Design review of a nanobody against a DUF600 family protein

A tyrosine flanked by two serines marks a strand of the target, a DUF600 family protein from Eubacteriales, and nearby helices complete the site. The binder is a 117-residue nanobody. Every structure and binding effect described here is computed, and none is measured.

Target sequence: MNLDFQDIFNELLNILPSGWENAIFMAEYTSGSYSMRCYSKESNNNYINVMKMKGISKPQVIKTYKALNDIFQKERMELVESSWYAITLKFDKNGKFSSDFDYNSHEENVLEYLEQWEQKNVL

Starting nanobody: QVQLQESGGGLVQPGGSLRLSCAASGSTFGIILLGWYRQAPGKQRELVAAITSDGSTEYADSVKGRFTISRDNAKNTVYLQMNSLKPEDTAVYYCTADDLRYYRTYWGQGTQVTVSS

The two are predicted to dock like this:
């Protein structure tokens, strides 16, 4: 488990813009799908979703998320009865990070869940 | 939500051909990539082929020249024509769709392709 966090961070570095100072990443799983988002900010600016940044290669971000999905699904499969449904990572350029896991399924209300998550963590 | 339905897998002899299909249904607005991944026993899932809405394609080196991806945008369907099949192509093949409205990737249930004498 602990070795996968370094691999996760290395993958995320591929999509963070030059000059990033803080980042928030979240992955969420339903039956047959996942969604991921990564927010970045620098200096005193607001958080911006990396998918919405000018000059970003959206196919490259999606490929990074598929690589992260391989890491996450390996861990989720090993945690059979206690598998998590969402992970939030917060980290900065100095290497500080925190993780938070949600063990509840939100499949029936996933859009409302994601809006609440964004309000709590990003806005 | 988007639902993906694969079809066309099966057992085939080396040198044979198969055509996989995957239909995407539901809220398909915002889908920019359709693709095929495969996973052989004991291996990581790997990209086989992908196609954008504007028709740009990408292939794994191991399948170039043998496999062709195509899409029918009106039907939201992606196809994988697999020619000159080898035992190394044996895997479960998964259809994928990437939806920008919700920043979500969908995966099909997979279809087994077995290449064996």
């Amino acid at each position: 488990m602990n070795l996968d966090f370094q691999d996760i961070f290395n993958e995320l570095l591929n999509i963070l813009p030059s000059g990033w100072e803080n980042a928030i990443f979240m992955a969420e799983y339903t039956s047959g799908s996942y969604s991921m988002r990564c927010y970045s900010k620098e200096s005193n600016n607001n958080y911006i979703n990396v998918m919405k940044m000018k000059g970003i290669s959206k196919p490259q971000v999606i490929k990074t998320y598929k690589a992260l999905n391989d890491i996450f699904q390996k861990e989720r499969m090993e945690l059979v009865e206690s598998s998590w449904y969402a992970i939030t990572l917060k980290f900065d350029k100095n290497g500080k990070f925190s993780s938070d896991f949600d063990y509840n399924s939100h499949e029936e209300n996933v859009l409302e869940y994601l809006e609440q998550w964004e309000q709590k963590n990003v806005l | 939500q988007v639902q993906l339905q694969e079809s066309g897998g099966g057992l085939v002899q080396p040198g044979g051909s198969l055509r996989l299909s995957c239909a995407a249904s539901g809220s398909t607005f915002g889908i920019i990539l359709l693709g095929w991944y495969r996973q052989a026993p004991g291996k990581q899932r790997e990209l086989v082929a992908a196609i954008t809405s504007d028709g740009s394609t990408e292939y794994a080196d191991s399948v170039k020249g043998r496999f062709t991806i195509s899409r029918d945008n009106a039907k939201n369907t992606v196809y994988l024509q697999m020619n000159s099949l080898k035992p190394e192509d044996t895997a479960v093949y998964y259809c994928t769709a990437d939806d920008l409205r919700y920043y979500r990737t969908y995966w099909g249930q997979g279809t087994q392709v077995t290449v064996s004498s």

Numbering runs sequentially along each chain, without an antibody scheme, and mutations always refer to the binder. In the starting model, CDR3 and the adjoining framework run along target residues Gly32 to Met36, pairing backbone to backbone. The binder's Arg104 reaches target Glu28, and its Asp98 meets Lys66 on a target helix. Each mutant is built on, and compared with, the working design, meaning the best so far.

The predicted affinity conferred by T96A/Y102K/R104W/Y106M, all in CDR3, falls far below that of the starting design. No reliable pose emerges. Previously, Arg104 formed a salt bridge with target Glu28 and hydrogen bonds with Ser33 and Ser35, a network that tryptophan cannot reproduce. However, Tyr102 also lay against target Leu111, Tyr106 against Ser33, and Thr96 grazed Lys66, so no single mutation can be blamed.

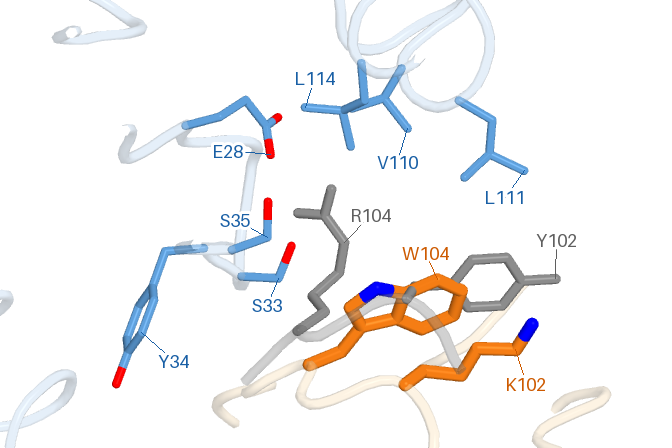
R104W and Y102K laid onto the earlier pose near target Glu28, Ser33, Ser35 and Leu111, with old side chains gray, new ones orange and target residues blue. Here and below, any dashes link polar atoms that lie close in one sampled model; the description keeps to bonds found in a majority of the models.

With T105V in CDR3, the modelled complex is likely tighter, and this mutant becomes the working design. Valine, like threonine, makes a backbone hydrogen bond to target Tyr34 and rests against it. Replacing a hydroxyl with a methyl keeps the branched shape that suits a strand and plausibly gives the tyrosine a better nonpolar partner. Elsewhere, binder Tyr103 gains packing on target Ile62 and Tyr65, and Trp107 on Gly32. Binder Tyr37, Glu58 and Leu100 lose their contacts with target Lys66, Lys63 and Lys58, respectively.

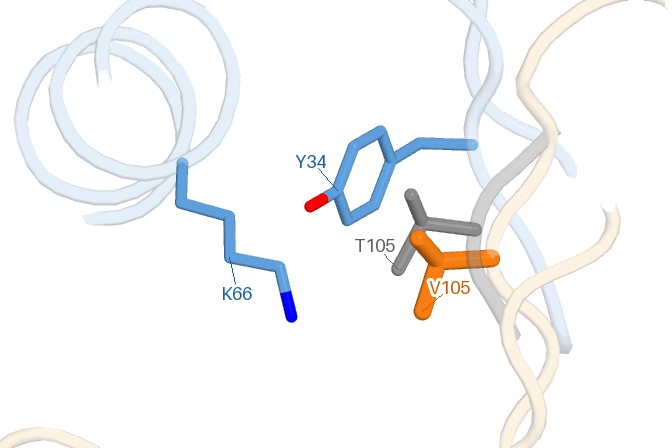
T105V with target Tyr34 and Lys66.

Calculations indicate that L33E in CDR1 is about neutral toward complex formation. Leucine had no lasting target contact, whereas glutamate forms a salt bridge with Lys66. That lysine already pairs with binder Asp98, so a second acid may add little. The mutation is set aside.

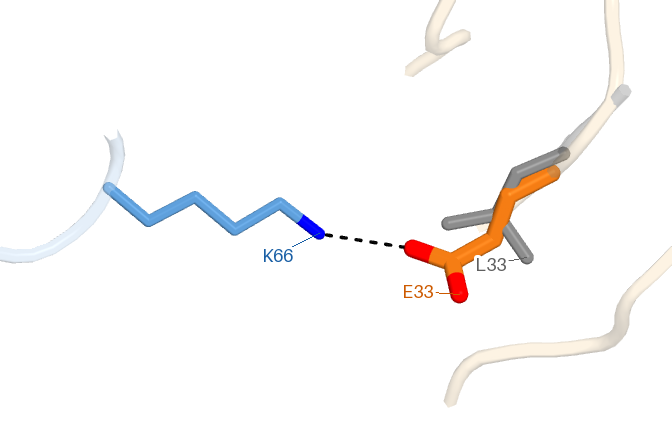
L33E with target Lys66.

D98E in CDR3 is expected to make the nanobody bind no differently, and Asp98 stays. The longer acid keeps the salt bridge to target Lys66, while binder Leu100 slips off target Ile62. The flexible lysine can apparently accommodate either length.

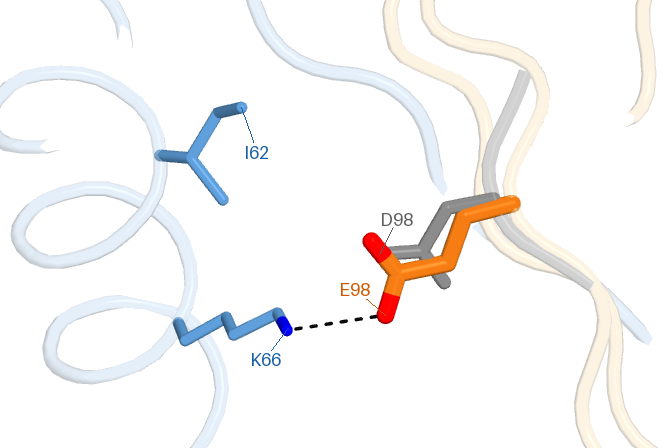
D98E with target Ile62 and Lys66.

The computed affinity with Y103E in CDR3 roughly equals that of the working design, which is retained. Glutamate keeps the backbone hydrogen bond to target Met36 and the packing on Met51. It gives up the ring's contacts with Ile62 and Tyr65 but adds a hydrogen bond to Asn49, which may compensate.

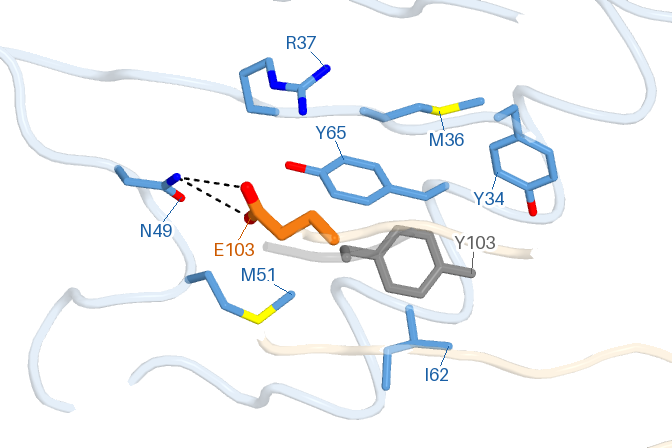
Y103E with target Met36, Asn49, Met51, Ile62 and Tyr65.

The complex bearing D98N in CDR3 is predicted to be looser, so the mutation is dropped. Aspartate paired with target Lys66, but asparagine, similar in size and uncharged, holds no stable contact. Since glutamate is tolerated here, negative charge appears to matter more than exact shape.

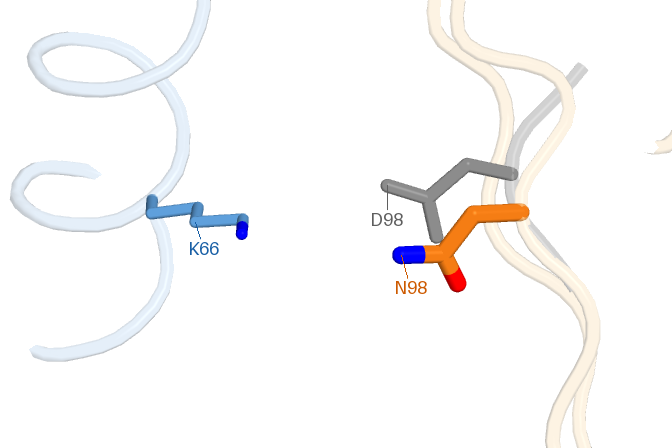
D98N with target Lys66.

By calculation, Y102F in CDR3 neither favors nor disfavors binding, and Tyr102 remains. In this pose, both rings only brush target Met36 and Arg37, so the hydroxyl seems to have little to do.

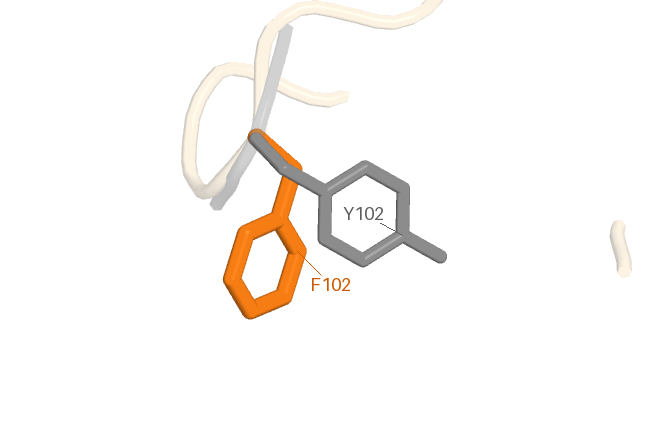
Y102F, with no target residue close enough to be drawn.

L100G/Y103N/R104I/Y106H, all in CDR3, is expected to make binding far worse, and it is discarded. The mutant has no dependable pose. It removes Leu100 from target Ile62, the Tyr103 ring from Met51, Ile62 and Tyr65, and Tyr106 from Ser33. Isoleucine also cannot replace the polar bonds of Arg104 to the target. Any of these losses could contribute.

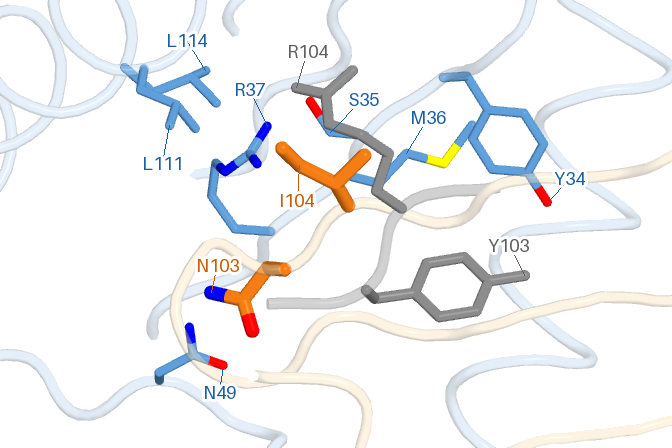
R104I and Y103N with target Tyr34, Ser35, Met36, Arg37 and Asn49.

The predicted affinity with Y103R in CDR3 trails that of the working design, which stands. Arginine loses both the backbone hydrogen bond to target Met36 and the tyrosine's packing, merely skimming residues that include Met51 and Lys52. A positive charge near that lysine may be unwelcome, and the lost backbone pairing distinguishes it from the tolerated glutamate.

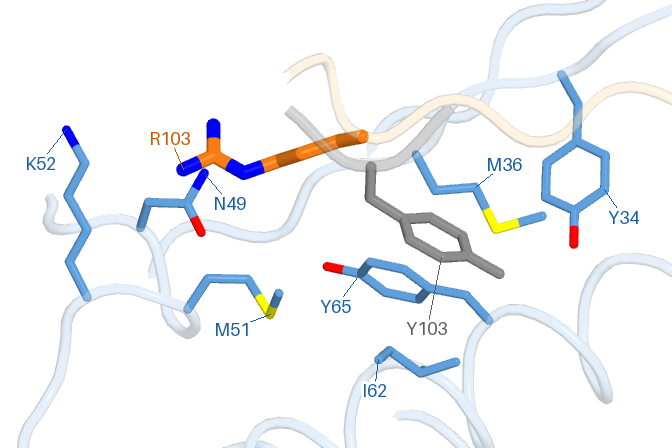
Y103R with target Met36, Met51, Lys52, Ile62 and Tyr65.

The modelled complex with L100Y in CDR3 is likely no different, and leucine is kept. Both side chains lie against target Ile62, suggesting that this spot has room for a ring but does not reward it.

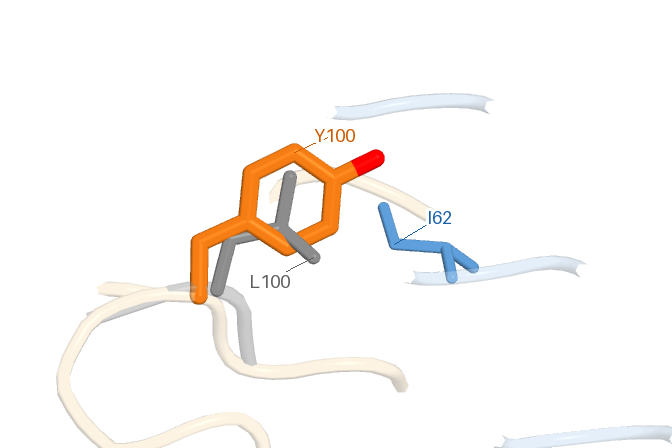
L100Y with target Ile62.

Calculations indicate that Y103H in CDR3 disfavors complex formation, so it is not adopted. Histidine still packs against target Met51 and Tyr65 but loses Ile62 and the backbone hydrogen bond to Met36. As with arginine, the setback coincides with broken strand pairing.

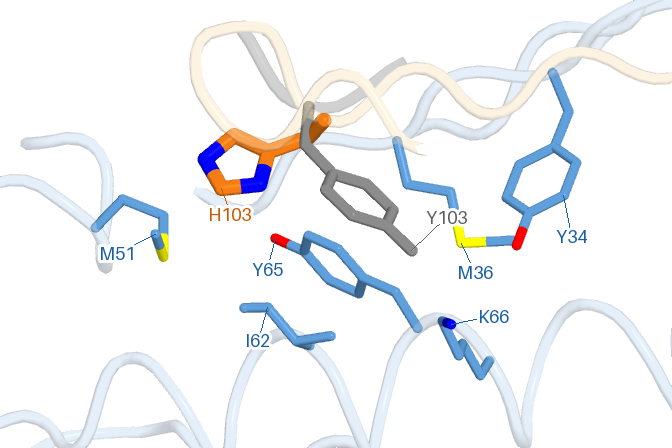
Y103H with target Met36, Met51, Ile62 and Tyr65.

Y103A in CDR3 is expected to leave binding about the same, and the working design keeps its tyrosine. Alanine gives up target Met51 and Ile62 but retains Tyr65 and the backbone bond to Met36, while binder Trp107 picks up target Tyr29. Both single mutations at 103 that preserve this bond are neutral, and both that break it lose ground. The backbone therefore seems more important than the ring.

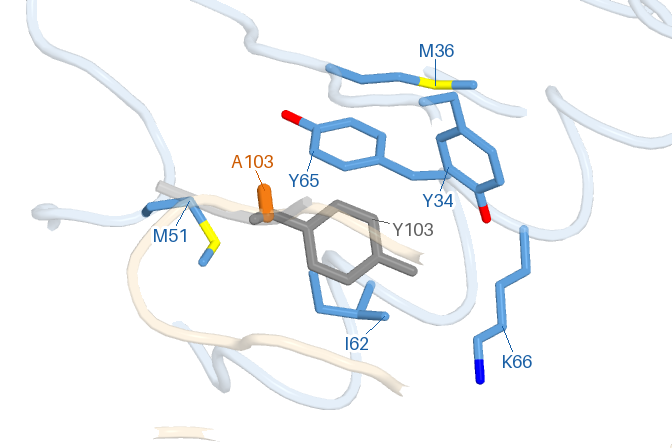
Y103A with target Met36, Met51, Ile62 and Tyr65.

The computed affinity conferred by R104K in CDR3 is far below that of the working design, and arginine stays. Lysine keeps the salt bridge to target Glu28, the hydrogen bond to Ser33 and the packing on Ser35. It loses the hydrogen bond to Ser35 and the packing on Ser33 and Tyr34. Charge alone is apparently insufficient. Arginine's flat guanidinium group can donate hydrogen bonds to several partners at once, which seems to outweigh its closeness to the like-charged target Arg37.

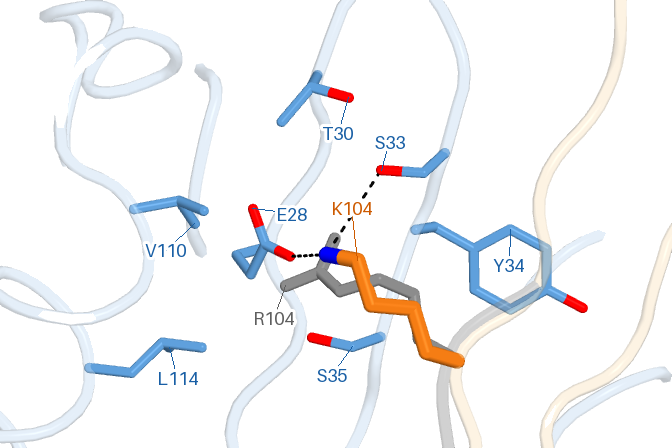
R104K with target Glu28, Ser33, Tyr34 and Ser35.

With L34A/E58D/Y103F/V105T, spanning all three CDRs, the predicted complex is looser, and the set is rejected. Binder positions 34 and 58 have no persistent target contact before or after. Phe103 keeps its backbone bond to target Met36 and its packing on Met51 but loses Ile62 and Tyr65, while Thr105 holds the same Tyr34 contacts as valine. Undoing T105V is a plausible cause, though the other mutations may share the cost.

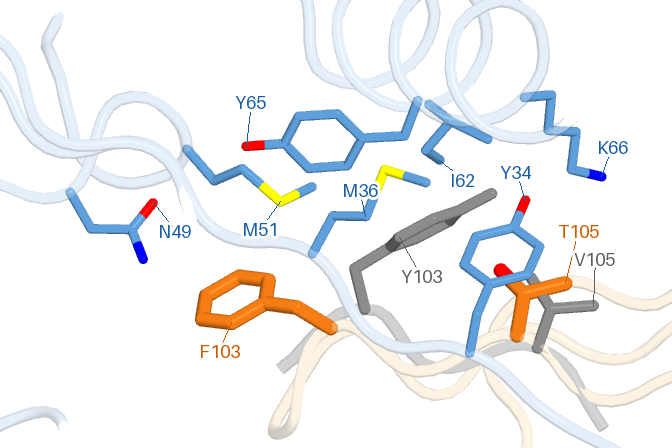
Y103F and V105T with target Tyr34, Met36, Met51, Ile62 and Tyr65.

Calculations indicate that L100F/Y103T/R104N/V105L, all in CDR3, strongly disfavors complex formation, and the working design is unchanged. The model cannot place this mutant with confidence. The replaced residues had contacted target Ile62 and the strand from Ser33 to Met36. Asparagine lacks the reach and charge that Arg104 offered target Glu28, a likely problem given the lysine result, although it is not tested alone.

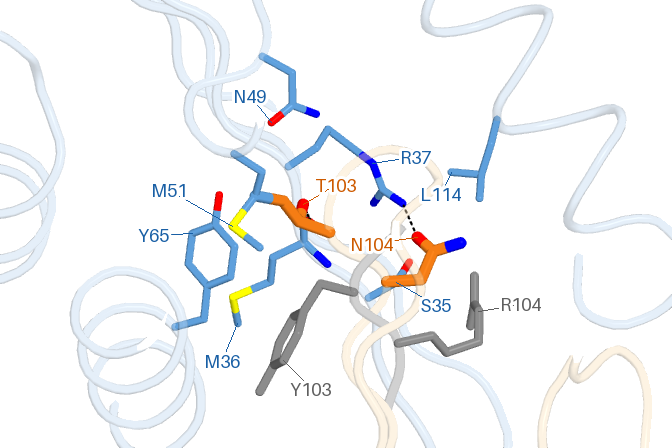
R104N and Y103T with target Ser35, Met36, Arg37, Met51 and Tyr65.

F29S/L33E/T52S/D54G, in CDR1 and CDR2, is expected to make the nanobody bind better, and all four mutations enter the working design. Glu33 again forms a salt bridge with target Lys66 where leucine made no contact, and binder Leu100 leaves target Ile62. Binder positions 29, 52 and 54 have no steady target partner in either form. Because L33E alone was neutral, the contacts do not explain the gain.

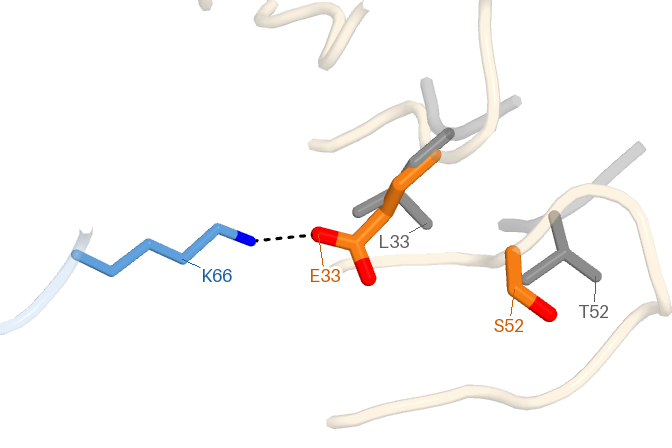
L33E and T52S with target Lys66.

The predicted affinity conferred by G30S in CDR1 exceeds that of the working design, and the mutation is kept. Neither glycine nor serine contacts the target consistently, but binder Tyr102 gains a backbone hydrogen bond to target Arg37 and packs against Leu111. The effect seems indirect, perhaps because serine restricts CDR1 and helps position the neighboring CDR3.

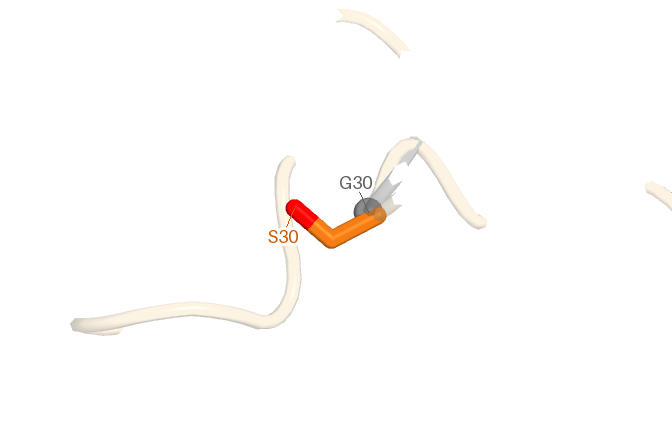
G30S, with no target residue close enough to be drawn.

This last mutant is the best overall, carrying F29S/G30S/L33E/T52S/D54G/T105V relative to the start. Its predicted binding is far better than that of the starting nanobody. Its interface is modelled with confidence and includes a hydrogen bond from framework Gln44 to the backbone of target Asp70.

Final nanobody: QVQLQESGGGLVQPGGSLRLSCAASGSTSSIIELGWYRQAPGKQRELVAAISSGGSTEYADSVKGRFTISRDNAKNTVYLQMNSLKPEDTAVYYCTADDLRYYRVYWGQGTQVTVSS

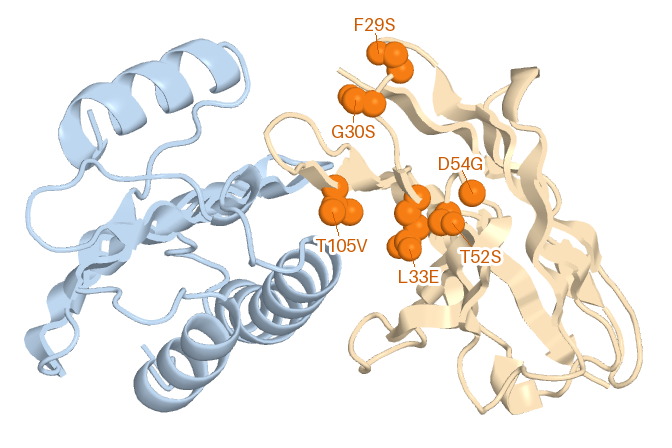
The final complex, with the target pale blue, the binder pale orange and side chains that differ from the start as orange spheres.

The predictions favor a binder that pairs with the target's strand, with the backbones of binder residues 103, 105 and 107 bonding to Met36, Tyr34 and Gly32. They favor arginine at 104 to engage target Glu28, Ser33 and Ser35 together, nonpolar valine at 105 against Tyr34, and an acid at 98 for Lys66. Position 103 accepts tyrosine, glutamate or alanine, while 100 and 102 tolerate the aromatic swaps tried. Serine at 30 and the grouped changes at 29, 33, 52 and 54 are worth keeping, though their mechanism is uncertain. The models argue against replacing Arg104, even with lysine, neutralizing position 98, placing arginine or histidine at 103, and rewriting several CDR3 contacts at once.